# Changing a minibinder against a bacterial DUF2794 domain-containing protein

The target is a bacterial DUF2794 domain-containing protein, possibly just one domain of it.

Target sequence: MSSLIRLAEYRRQQRVVFFSRRELNQLLSLYSRRVMRGEWRDYAIDHRTGIAMFSVFRSSRERPLFSIAKRVPVTGPANEREAEYLLLNGRHRLRRTQALEDIIELLESGLRVVG

Starting binder sequence: MSLEELKERLGDLLAEIEYNRYAENRPISPEEREELEELLEEAAEILAEIGDEDDKRYLEALVKIGKNILREAQ

Computed backbone of the complex, before any changes:
């Protein structure tokens, strides 16, 4: 058993939230379909207690144009802690849903989330 | 290989690598690096033949992600 397996177990015990492989595929595909048509130039992925963030930038030196968050409650029984997904622009919550696909469809519908 | 097959394989590999890097704190393996390099070479060949601008931009974006991963892994 490698130390990497034990590190992942430790992080799960600290309630760190991760995007799944499927979710990352969806997010990277969305980014790739929309990058270079406008101001989407880069992305960053962050994981922390209770929340994972996928952020899209015009420039790595600026605040994100928007972020997609996966939030899981850090308290309560594990079988009752369902993920919710948020579309964020700065401190504004533009959409909240229990299906990542809803946010992806919103962004692909041609709605400008940034100007 | 076809453009659609390349997009699928490259997208799946990139998602796996990012998951392992960020969720498992595991660097890209030699096997993953080799497969990524092979797919990027195939992408370069297909990019030279693509006429559709949306397909071209999409594949270019996947290539950018892959090249950034290789650069950061050094």
């Amino acid at each position: 058993m490698s130390s990497l397996i034990r590190l992942a177990e430790y992080r799960r015990q600290q309630r760190v939230v991760f995007f799944s492989r499927r979710e990352l595929n969806q997010l990277l595909s969305l980014y790739s379909r929309r990058v270079m048509r406008g101001e989407w130039r880069d992305y960053a992925i962050d994981h922390r207690t209770g929340i994972a963030m996928f952020s899209v930038f015009r420039s790595s030196r600026e605040r994100p144009l928007f972020s997609i968050a996966k939030r899981v409650p850090v308290t309560g029984p594990a079988n009752e802690r369902e993920a919710e997904y948020l579309l964020l622009n700065g401190r504004h919550r533009l959409r909240r849903t229990q299906a990542l696909e809803d946010i992806i469809e919103l962004l692909e519908s041609g709605l400008r989330v940034v100007g | 290989m076809s453009l659609e097959e390349l997009k699928e394989r490259l997208g799946d590999l990139l998602a796996e690598i990012e998951y392992n890097r960020y969720a498992e704190n595991r660097p890209i393996s030699p096997e993953e690096r080799e497969e990524l390099e092979e797919l990027l070479e195939e992408a370069a060949e297909i990019l030279a033949e693509i006429g559709d601008e949306d397909d071209k931009r999409y594949l270019e974006a996947l290539v950018k992600i892959g090249k950034n991963i290789l650069r950061e892994a050094q």

All structures and binding outcomes here are computed predictions, not laboratory measurements.

## Trial 1: Leu14 to Gln

Changing Leu14 to Gln in the binder's first helix weakens predicted binding. The leucine only grazes the target's Leu28, and with glutamine the binder cannot be placed reliably, so the new contacts are unknown. A polar amide may be a poor substitute for a hydrophobic side chain here. The starting design remains the running best.

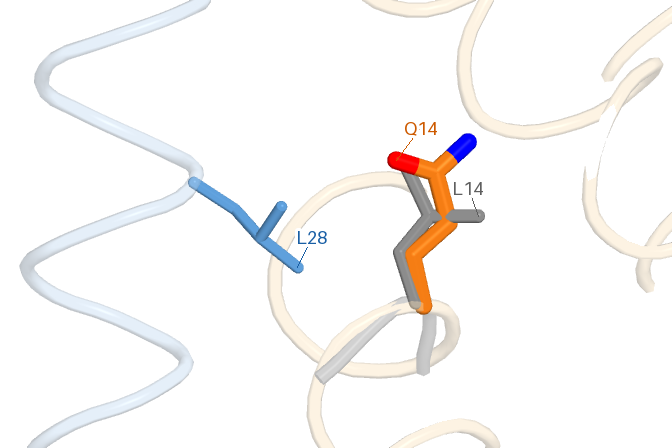
Leu14 to Gln beside the target's Leu28, with the old side chain gray, the new one orange and target residues blue. Throughout, dashed lines are the polar contacts of just the one model drawn; the text counts only contacts that most of the models share.

## Trial 2: Tyr22 to His

With Tyr22 to His, also in the first helix, the design comes out ahead in the prediction. The tyrosine rests against Ile45 and His47 on a target strand. Histidine keeps the Ile45 contact and adds hydrogen bonds involving backbone atoms with the target's Arg11 and His47. Its smaller ring may let this part of the helix settle into a better hydrogen-bonding position. His22 is carried forward in the running best.

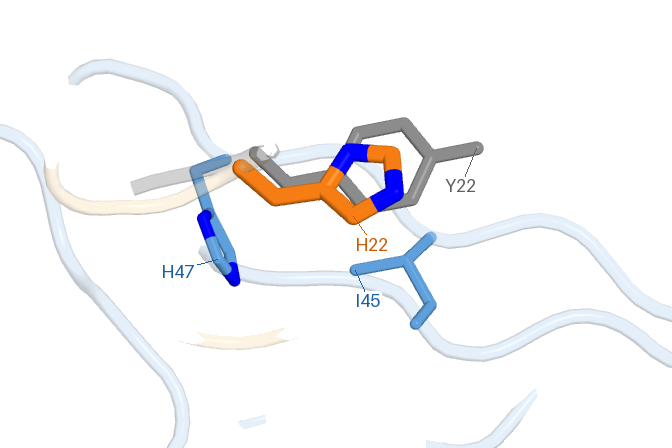
Tyr22 to His with the target's Ile45 and His47.

## Trial 3: Leu13 to Ser

Predicted binding is weaker after Leu13 to Ser in the first helix. Neither residue contacts the target consistently. Elsewhere, the binder's His22 gains packing against the target's His47, while its Tyr58 loses a hydrogen bond to the target's Ser29. The effect is probably indirect: serine is small, polar and less suited to helices, so it may support the binder's fold less well. Leu13 stays.

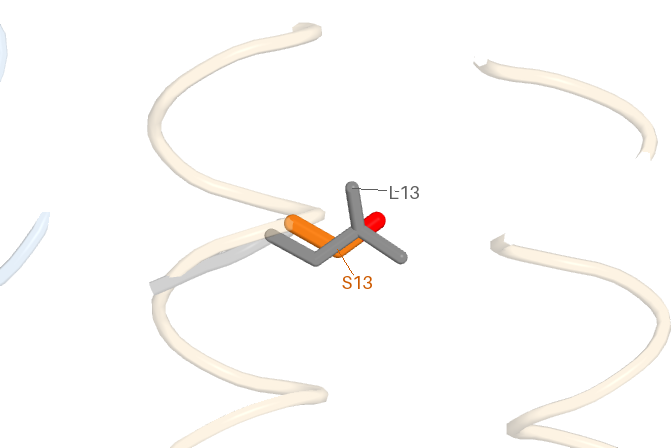
Leu13 to Ser, with no target residue near enough to be drawn.

## Trial 4: Glu16 to Arg

Reversing a charge in the first helix, Glu16 to Arg, leaves the design about level in the prediction. Glutamate lies against the target's Arg21 and forms a salt bridge with it. Arginine keeps the packing but brings positive charges together, and the binder's His22 again settles against the target's His47. The even result suggests that the salt bridge is dispensable, perhaps because either long side chain can lie along Arg21. The running best retains Glu16.

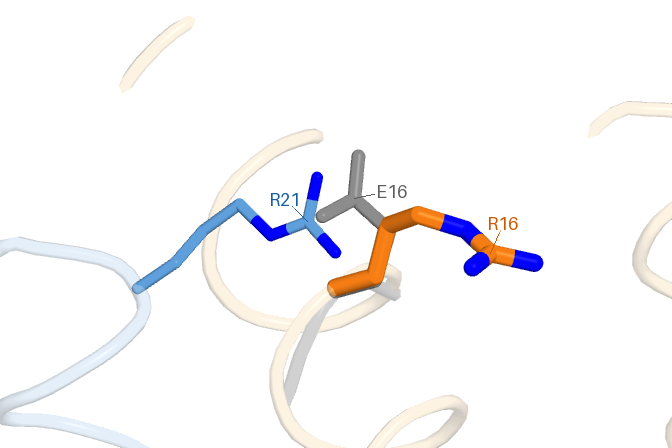
Glu16 to Arg with the target's Arg21.

## Trial 5: Leu14 to Tyr

Leu14 to Tyr puts the design far behind in the prediction. Like leucine, tyrosine only brushes the target's Leu28, but other contacts shift. The binder's His22 trades its backbone hydrogen bond with the target's His47 for packing, and its Tyr58 loses both packing and hydrogen bonding with the target's Ser29. Since a bulky ring fares poorly as well as an amide, leucine's shape may matter alongside its hydrophobicity. The change is dropped.

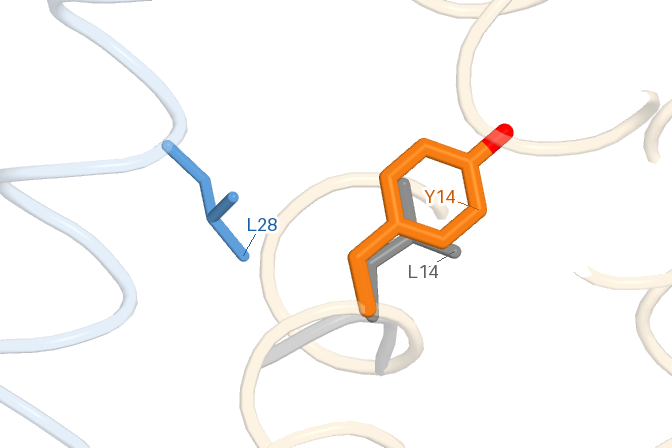
Leu14 to Tyr near the target's Leu28.

## Trial 6: Asn25 to Gly

Changing the binder's Asn25 to Gly, in the loop after the first helix, makes little difference to predicted binding. Asparagine has only glancing contact with the target's Leu4, Leu7 and Arg11, and glycine has no persistent contact at all. Those light touches seem to contribute little, and loops often accommodate glycine. The running best is unchanged.

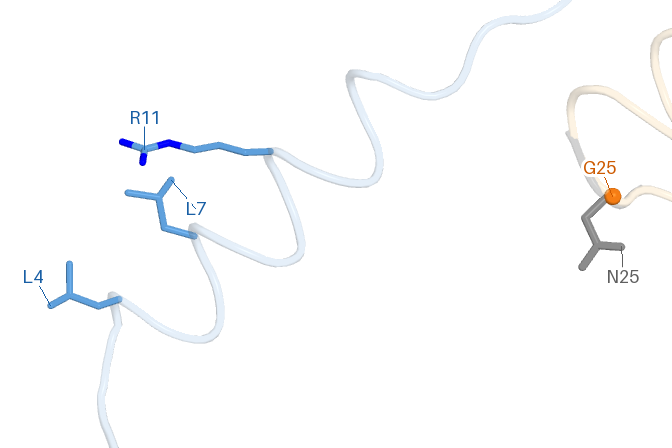
The binder's Asn25 to Gly near the target's Leu4, Leu7 and Arg11.

## Trial 7: Asp54 to Ser

Asp54 to Ser, in the binder's third helix, gives weaker predicted binding. Aspartate forms a salt bridge with the target's Arg37, whereas the neutral serine makes no lasting target contact. The binder's Glu18 gains packing against the target's Tyr43, evidently without making up the difference. Negative charge appears more useful here than at position 16, and Asp54 is kept.

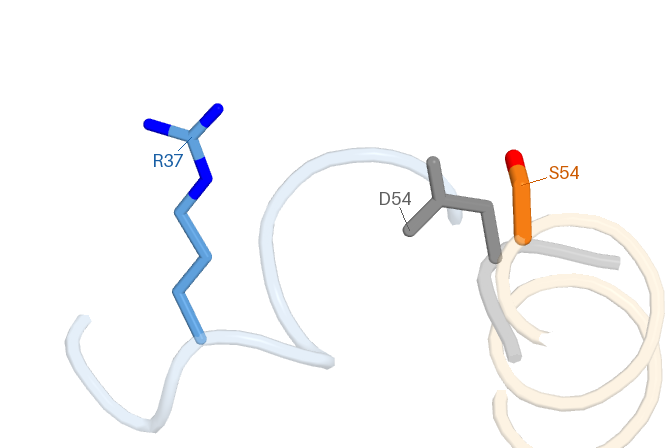
Asp54 to Ser with the target's Arg37.

## Trial 8: Tyr19 to Val

Predicted binding falls sharply with Tyr19 to Val in the first helix. The tyrosine lies across the target's Ser20, Arg21 and Leu24, where a loop meets a helix. With valine, no dependable binding arrangement emerges. Valine is hydrophobic but short and branched, so it probably cannot cover the surface that the broad ring does. Tyr19 remains.

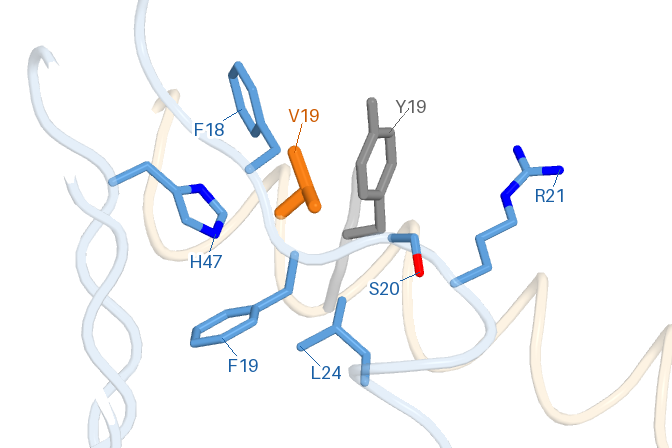
Tyr19 to Val among the target's Phe18, Phe19, Ser20, Arg21, Leu24 and His47.

## Trial 9: Tyr58 to Gln

After Tyr58 to Gln in the third helix, predicted binding is about the same. Tyrosine sits against Ser29, Ser32 and Arg33 on a target helix and hydrogen bonds to Ser29. Glutamine keeps the packing against Ser32 and Arg33 and hydrogen bonds to Ser32 instead. This polar patch seems to accept an amide in place of the hydroxyl-bearing ring. With no gain, the running best keeps Tyr58.

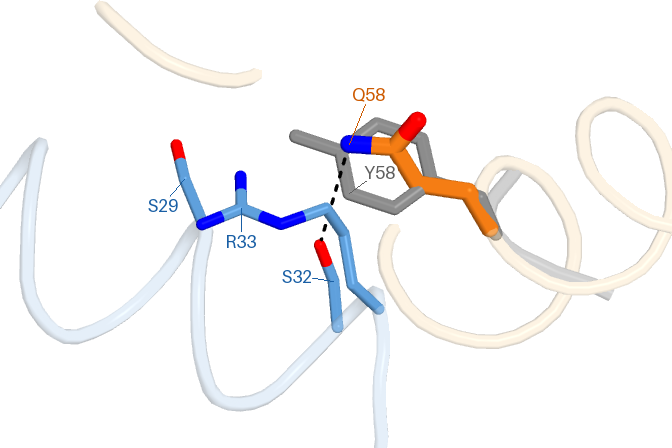
Tyr58 to Gln with the target's Ser29, Ser32 and Arg33.

## Trial 10: Tyr58 to Glu

Tyr58 to Glu comes out behind in the prediction. Glutamate still lies against the target's Ser32 and Arg33, but it hydrogen bonds to neither serine and forms no salt bridge with Arg33. Glutamine is nearly the same size, so the difference plausibly lies in the end group: tyrosine and glutamine can donate a hydrogen bond, while charged glutamate cannot. The change is not adopted.

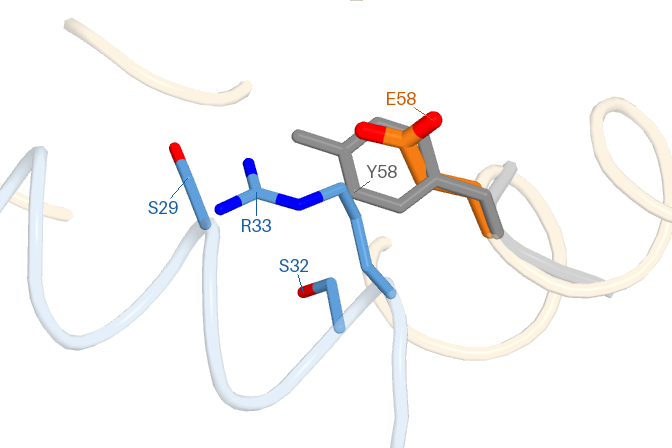
Tyr58 to Glu with the target's Ser29, Ser32 and Arg33.

## Trial 11: Leu14 to Glu

With Leu14 to Glu, predicted binding is much weaker. Leucine's faint contact with the target's Leu28 gives way to a complex too uncertain to interpret. A charge may be costly in a nonpolar setting, which would fit the idea that this position needs a hydrophobic side chain of leucine's shape. The running best keeps Leu14.

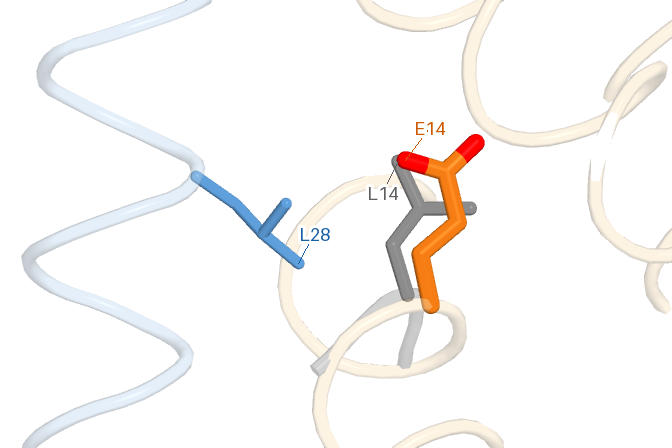
Leu14 to Glu beside the target's Leu28.

## Trial 12: Asp12 to Glu

Lengthening an acidic side chain in the first helix, Asp12 to Glu, strengthens predicted binding. Aspartate hydrogen bonds to the target's Asn25, which glutamate only skims. Backbone hydrogen bonds also disappear between the binder's Gly11 and the target's Asn25, and between the binder's His22 and the target's Arg11. The contacts therefore do not explain the gain, though glutamate's greater preference for helices might. Glu12 joins His22 in the running best.

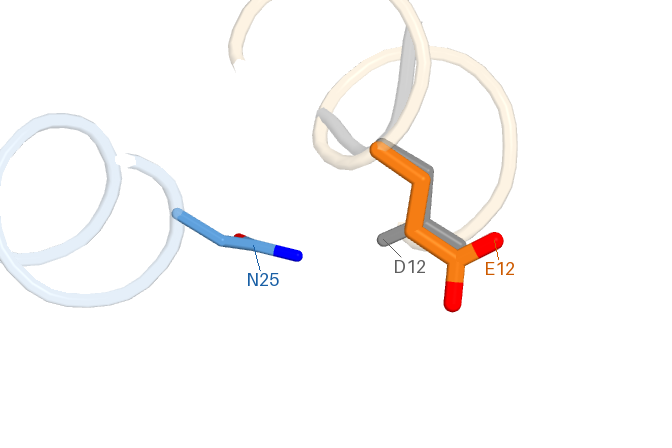
Asp12 to Glu with the target's Asn25.

## Trial 13: Ile28 to Met

Ile28 to Met, in the loop after the binder's first helix, falls behind the new running best in the prediction. Neither side chain keeps hold of the target, but the binder's Glu18 loses its packing against the target's Ile45. Branched isoleucine may brace the loop and neighboring helix better than flexible methionine does. Ile28 is retained.

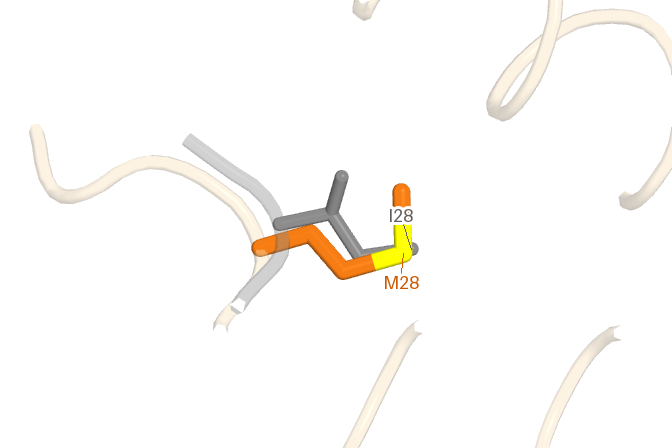
Ile28 to Met, with no target residue within drawing range.

## Trial 14: Leu14 to Gln

Leu14 to Gln, now made alongside Glu12 and His22, leaves predicted binding far weaker. This time the binder can be placed, and glutamine grazes the target's Leu28 just as leucine does. That contact cannot account for so large a loss. Together with the tyrosine and glutamate results, this suggests that leucine helps the binder's own packing or positions its first helix. Leu14 stays.

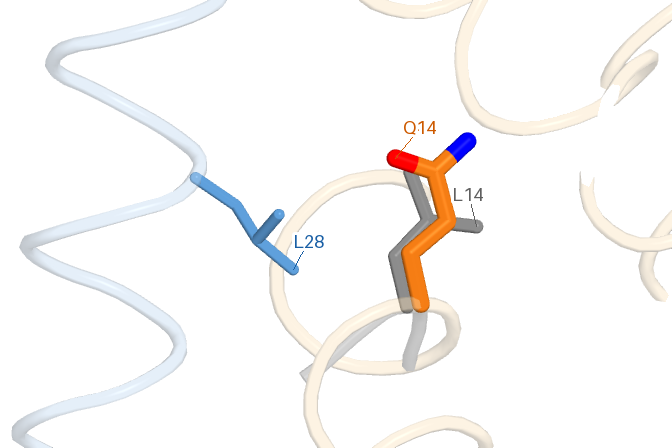
Leu14 to Gln near the target's Leu28.

## Trial 15: Ala23 to Gly

Ala23 to Gly, at the end of the first helix, roughly ties with the running best in the prediction. Alanine's methyl group rests against the target's Phe18, while glycine only lightly meets the target's Phe18 and His47. The methyl contact appears to add little, and glycine is often tolerated where a helix ends. Ala23 is left in place.

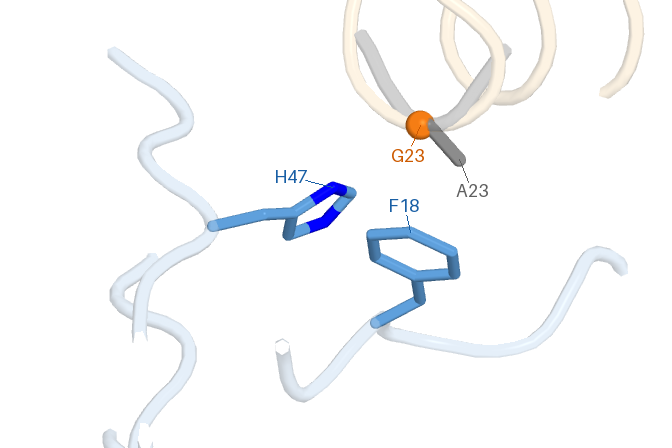
Ala23 to Gly with the target's Phe18 and His47.

## Trial 16: Tyr19 to Glu

Tyr19 to Glu finishes far behind in the prediction. Tyrosine's contacts with the target's Ser20, Arg21 and Leu24 vanish, and glutamate meets the target's Val16 in a shifted pose. The binder's Glu16 loses its salt bridge to the target's Arg21, and its Glu18 and His22 both leave the target's Ile45. A salt bridge appears between the binder's Lys64 and the target's Asp42. Taken with the valine result, this suggests that the aromatic ring anchors the first helix. The change is discarded.

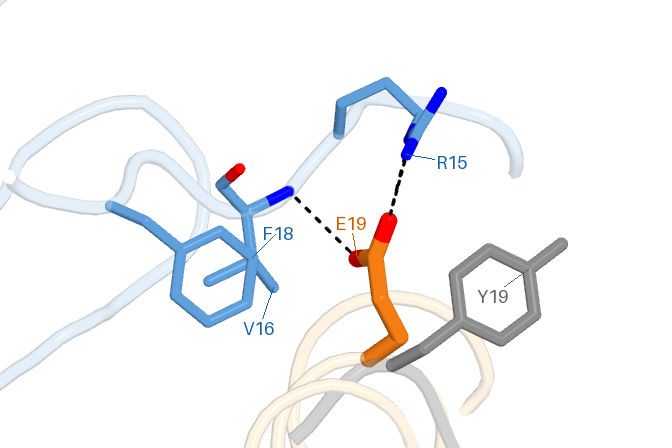
Tyr19 to Glu, with the old binder laid onto the new pose and the target's Arg15, Val16 and Phe18 drawn.

## What the predictions favor

The best design overall combines Tyr22 to His and Asp12 to Glu. It comes out far ahead of the start in the prediction, with a confidently modelled interface.

Final binder sequence: MSLEELKERLGELLAEIEYNRHAENRPISPEEREELEELLEEAAEILAEIGDEDDKRYLEALVKIGKNILREAQ

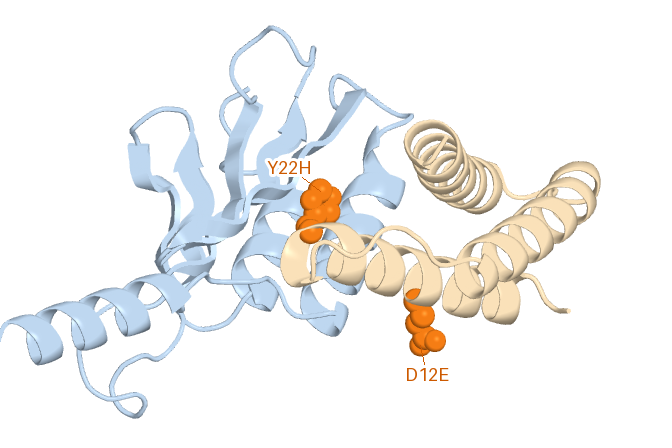
The whole final complex, with the target pale blue, the binder pale orange and the side chains that differ from the start as orange spheres.

On the binder's first helix, the predictions favor aromatic Tyr19 across the target's Ser20, Arg21 and Leu24, the compact His22 ring against the target's Ile45, and glutamate over aspartate at position 12. On the third helix, they favor a neutral hydrogen-bond donor at position 58, tyrosine or glutamine, facing the target's serines. They also prefer acidic Asp54 to serine, although its salt bridge is not among the final design's steady contacts.

Other interface positions go untested. The binder's Ala15 meets the target's Leu24 and Asn25, its Glu18 meets Tyr43 and Ile45, its Arg57 meets Met36, its Ala61 and Leu62 meet Ser32, and its Ile65 meets Tyr31 and Tyr43. Binder positions 16, 23 and 25 tolerate the one change tried at each.

The predictions argue against a short or acidic side chain at binder position 19 and against glutamate at 58. Above all among residues that scarcely meet the target, they favor keeping the binder's Leu14, followed by its Leu13 and Ile28: these hydrophobic side chains appear to support the interface indirectly.